Interviewer: The target is a lipid/polyisoprenoid-binding YceI-like domain-containing protein from Chitinophagaceae: MNMKNILLFILAATIGTTTFSQKVFNTRTGKITFFSSAPLEDIEAKNNAVTSQLFTANGQYNFEMNIKDFHFENDLMEEHFNEDYLHSDKIPKAYFKGTITNLRDINFAKDGVYNASVKGSLTIHGVTREIVQNGTIEIRGGKAIARSKFKVQRKDYNIGGSLASKMISDTVEITIDCTYD

The starting design is a 92-residue minibinder: MKSATVKRPNGSYVKIELSKYEEHNVYGVKVAEVYEENGKEKEVKVPLLQAKKIKPDMTPEEIEEIWEKIGELGKELEEIAVKEVEEEIKKQ

How does it sit?

Designer: Its fourth strand runs along the target's H80, M77, L40 and E41. Binder Y21, H24 and V26 gather around target L76, while the binder's first helix covers target P39, L40 and M167. All structures and binding changes here are computed, not measured.

Interviewer: Tell me if L48H, K52L and E84L together compromise binding.

Designer: Yes, predicted binding is badly compromised, with no reliable pose. Binder L48 had rested on target I168, and K52 on target L40 and E41. Polar histidine may suit that greasy spot poorly, but no substitution is tested alone.

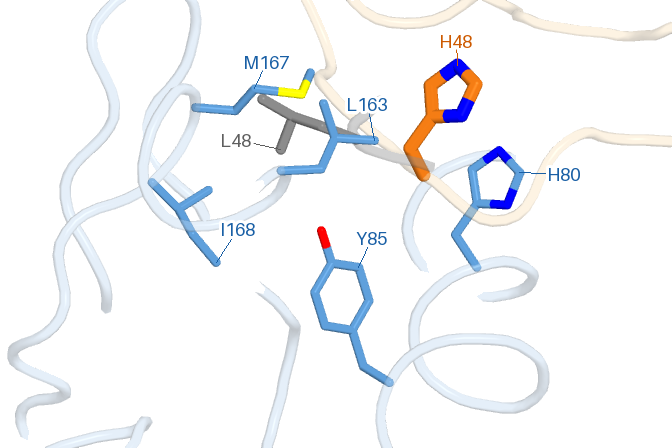
L48H near target M167 and I168, with the old side chain gray, the new one orange and target residues blue. Only one of the repeated predictions is pictured each time, with dashes for its possible hydrogen bonds; the text goes by what most predictions agree on, which may be fewer bonds.

Interviewer: Does Y21F improve or worsen binding?

Designer: It improves predicted binding and gives us a new working design. Both rings lie against target L76, so shedding the hydroxyl probably suits that nonpolar neighbor. Binder K45 and L48 also reach target L163, although K53 loses its salt bridge to target D75.

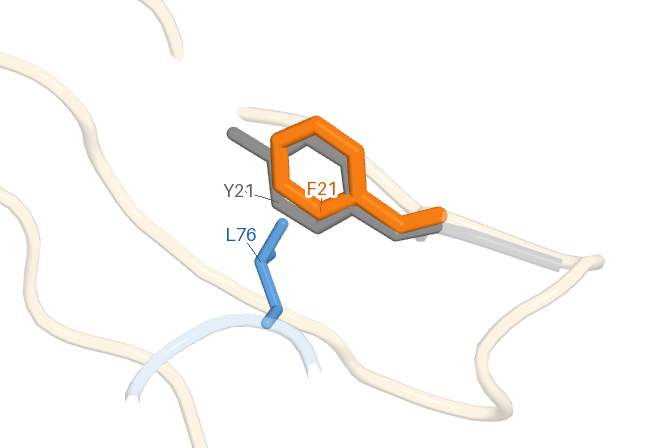
Y21F beside target L76.

Interviewer: Does the F21M, K45W, Q50T mutant enhance binding?

Designer: No, predicted binding falls sharply. Methionine still meets target L76, but tryptophan gives up target L163. Threonine keeps target P39 while losing glutamine's packing and backbone hydrogen bond with target L40, perhaps because it is too short.

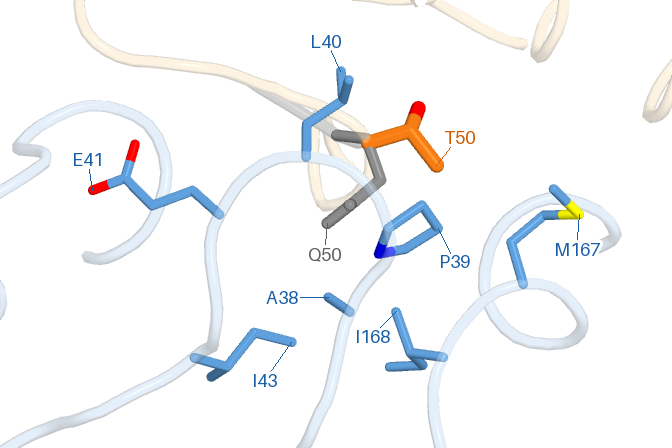
Q50T with target P39, L40 and E41.

Interviewer: Do F21A, I70L and L73V compromise binding?

Designer: Yes, severely, in the prediction. The new helix residues both contact target L40, whereas alanine no longer reaches target L76. I suspect the missing ring, though the substitutions come together.

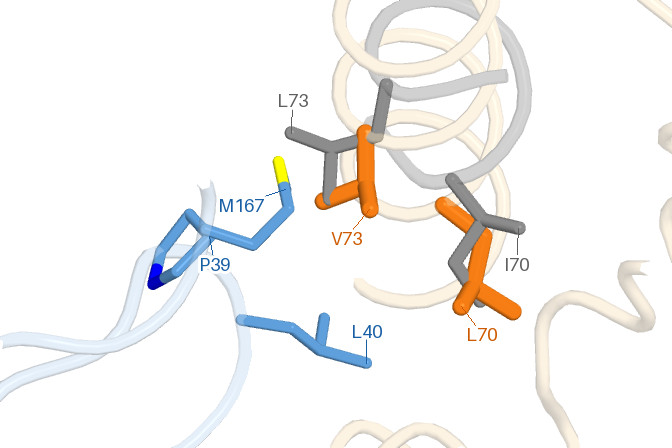
L73V and I70L with target P39, L40 and M167.

Interviewer: Is I80E alone better or worse?

Designer: Far worse, as modelled. Glutamate adds a salt bridge to target K166, which isoleucine only leaned on, but binder K45 loses target L163 and V46 loses target D84. The charge pair may not repay those losses.

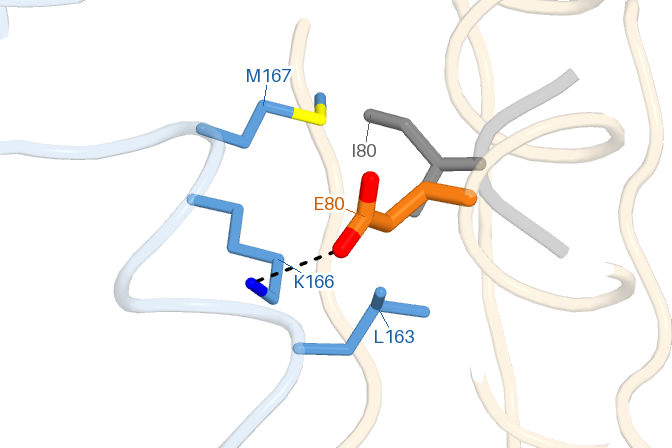
I80E with target L163, K166 and M167.

Interviewer: Does combining K55A, I70V, E76D and L77Q enhance binding?

Designer: No, predicted binding drops steeply, and no convincing pose emerges. Binder K55 had paired with target E73, I70 had touched target L40, and E76 and L77 had covered target M167. Shorter or more polar replacements plausibly weaken several supports at once.

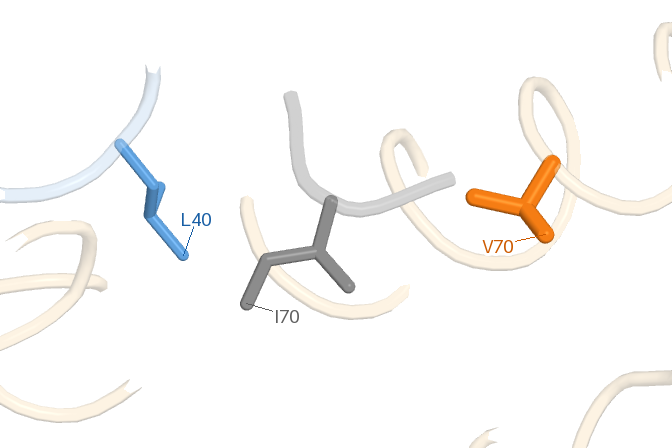
I70V beside target L40, laid onto the earlier design's pose.

Interviewer: Tell me whether A4E, E33L, E43I and P47R compromise binding.

Designer: They do, heavily, by prediction, leaving the pose uncertain. Only P47 had substantial contact, lying against target D84 and hydrogen-bonding through its backbone to target H80. Arginine could disturb that, or the other substitutions could unsettle the binder's sheet.

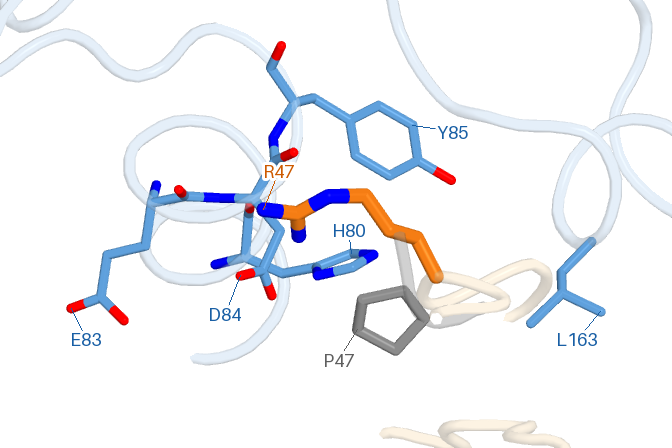
P47R near target H80, D84 and Y85, laid onto the earlier design's pose.

Interviewer: Do P47L, Q50I, K75E and I80E improve or worsen binding?

Designer: They improve predicted binding, and all join the working design. Isoleucine 50 nestles against target P39, L40 and M167, a hydrophobic patch that should suit it. Leucine 47 only grazes the target, and binder L49 now makes the backbone bond to target H80. E75 has no lasting contact, while E80 pairs with target K166. Since I80E alone did poorly, its companions apparently offset it or change its setting.

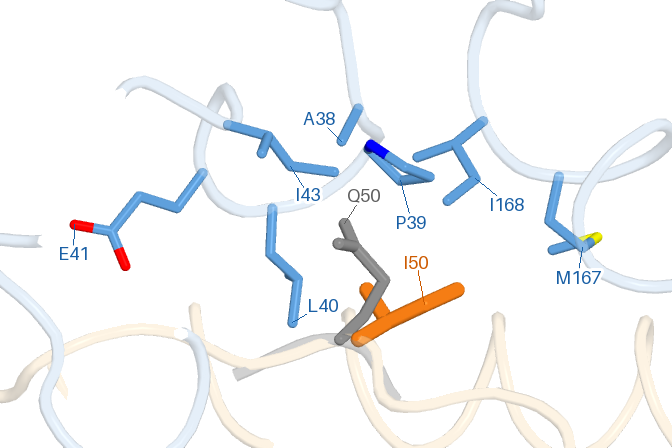
Q50I among target P39, L40, M167 and I168.

Interviewer: Does the V46L, I50R, K52P, E84N mutant enhance binding?

Designer: No, it is predicted to bind far worse and has no dependable pose. Arginine brings charge to that hydrophobic patch, and proline may distort the strand. Binder V46 had contacted target H80 and D84, and E84 had paired with target K166, so there are several suspects.

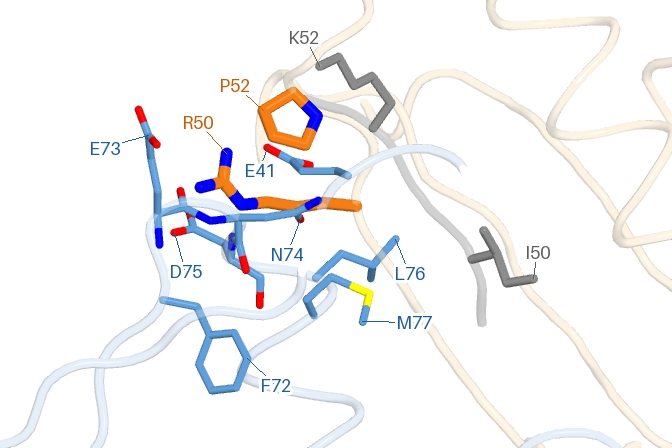
I50R and K52P with target E41, N74 and M77, laid onto the earlier design's pose.

Interviewer: Do L47V, A51Q and E80D compromise binding?

Designer: Yes, predicted binding weakens. Valine, like leucine, only brushes the target. Glutamine gains a hydrogen bond to target N74 and packs against target L76 and M77, but binder L49 loses M77. The shorter aspartate also drops the salt bridge to target K166. Either loss might outweigh the gains.

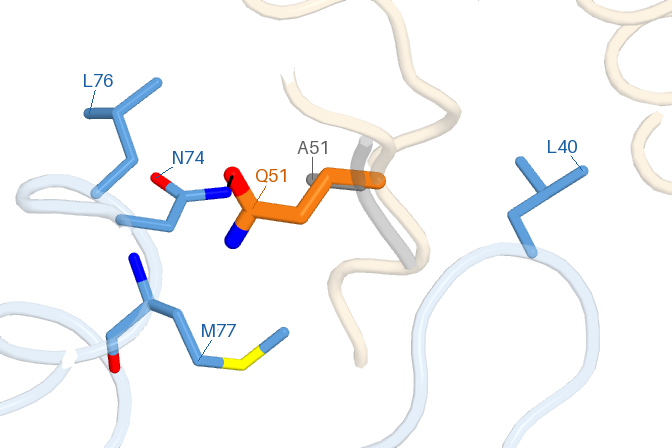
A51Q with target N74, L76 and M77.

Interviewer: Does S12N help or hurt?

Designer: Neither; it looks neutral in the prediction, so the working design stays. Neither side chain holds any contact with the target, and binder V26 slips off target L76 at no evident cost.

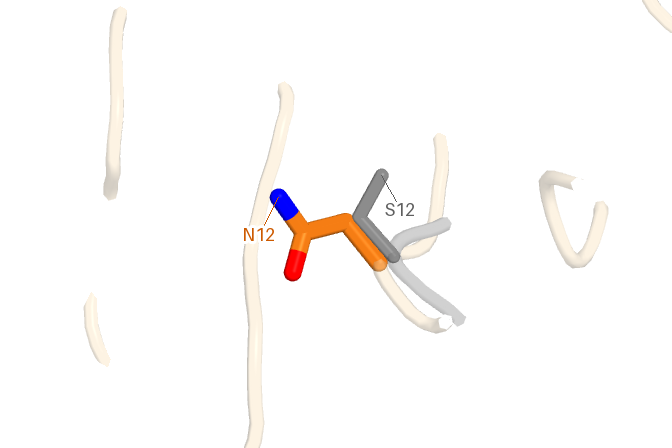
S12N, with no target residue close enough to draw.

Interviewer: Does the A51S, I70L, L73A, L77M mutant enhance binding?

Designer: No, predicted binding is about the same, and we leave these behind. Serine hydrogen-bonds to target N74, leucine keeps target L40, and methionine spans target L163 and M167. Those may balance alanine's retreat from target P39 and L40, along with the loss of binder L49's backbone bond and E84's salt bridge.

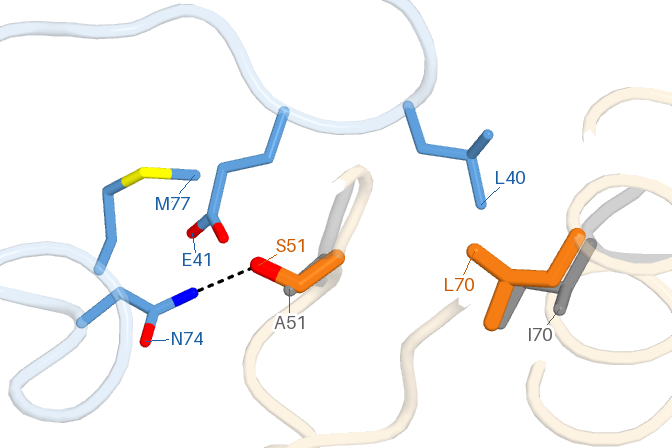
A51S and I70L with target L40 and N74.

Interviewer: Tell me if L49A, K69R and E84R compromise binding.

Designer: Yes, binding is predicted to suffer. Alanine keeps the backbone bond to target H80 but abandons target L76 and M77. R69 still meets target L40. R84 hydrogen-bonds to target S162 but cannot form a salt bridge with positive K166 there. Lost packing and charge pairing are both plausible causes.

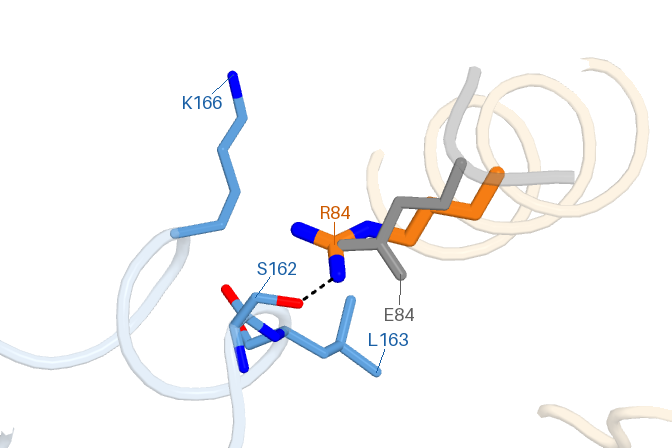
E84R with target S162, L163 and K166.

Interviewer: Do S19N, V26A and V44I improve or worsen binding?

Designer: They improve it, as computed, and are carried forward. Positions 19 and 44 stay clear of the target, and alanine 26 loosens its hold on target L76. However, binder A51 gains a backbone bond to target N74, and K53 regains its salt bridge to target D75. The strand may settle better, though the contacts don't reveal which substitution is responsible.

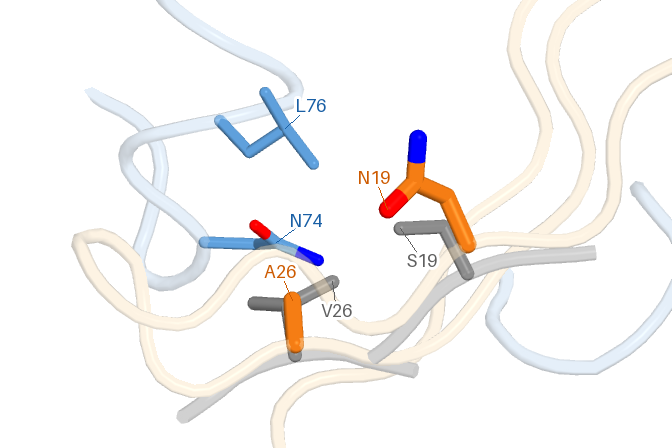
V26A and S19N with target N74 and L76.

Interviewer: Does the A51Q, K53R, K69P mutant enhance binding?

Designer: No, predicted binding is greatly reduced. Glutamine adds a hydrogen bond to target H80. Arginine keeps the salt bridge to target D75 but loses the backbone bond to target E41. Proline scarcely reaches target L40 and may kink the helix. Binder F21 and H24 also lose target L76 and D75, respectively.

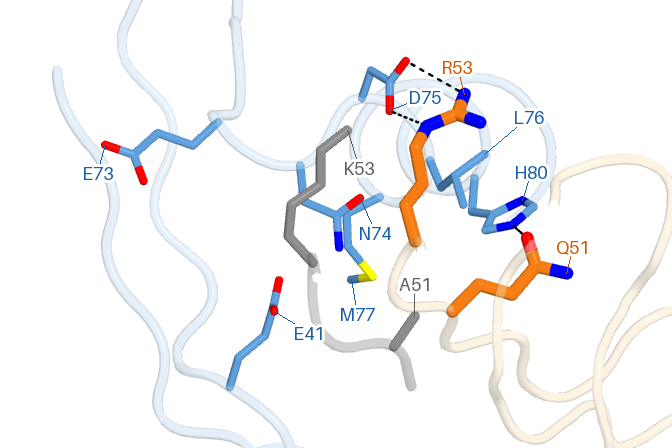
A51Q and K53R with target E41, N74, D75 and H80.

Interviewer: Which design comes out best overall?

Designer: The one carrying S19N, Y21F, V26A, V44I, P47L, Q50I, K75E and I80E, predicted to bind far better than the start, with a confidently modelled interface: MKSATVKRPNGSYVKIELNKFEEHNAYGVKVAEVYEENGKEKEIKVLLLIAKKIKPDMTPEEIEEIWEKIGELGEELEEEAVKEVEEEIKKQ

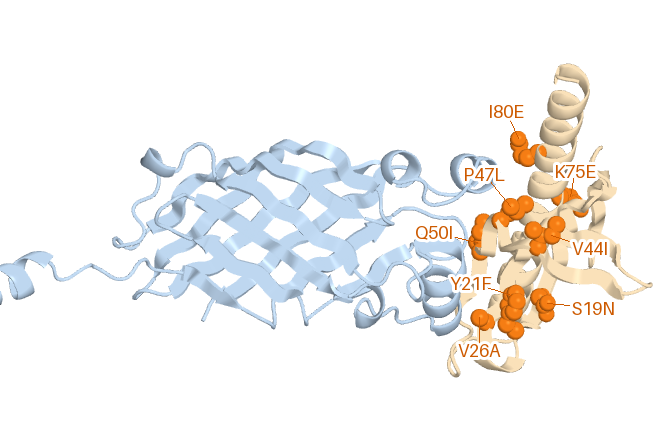
The final complex, with the target pale blue, the binder pale orange and side chains that differ from the start as orange spheres.

Interviewer: What does this target want from a binder?

Designer: The predictions favor nonpolar cover for its hydrophobic patches: binder F21 and L49 on target L76, I50 on target P39, L40 and M167, and L48 and L77 around target M167. Only phenylalanine 21 shows its benefit in isolation.

They also favor a fourth strand whose backbone bonds to target H80, N74 and E41, with binder H24 and K53 meeting target D75. Glutamates at binder 80 and 84 complement target K166 in the final setting, but an added salt bridge alone guarantees nothing.

Mutants fare worse when they include smaller residues at binder 21 or 49, threonine or arginine at 50, glutamine at 51, or proline at 52 or 69, although each comes bundled with other substitutions.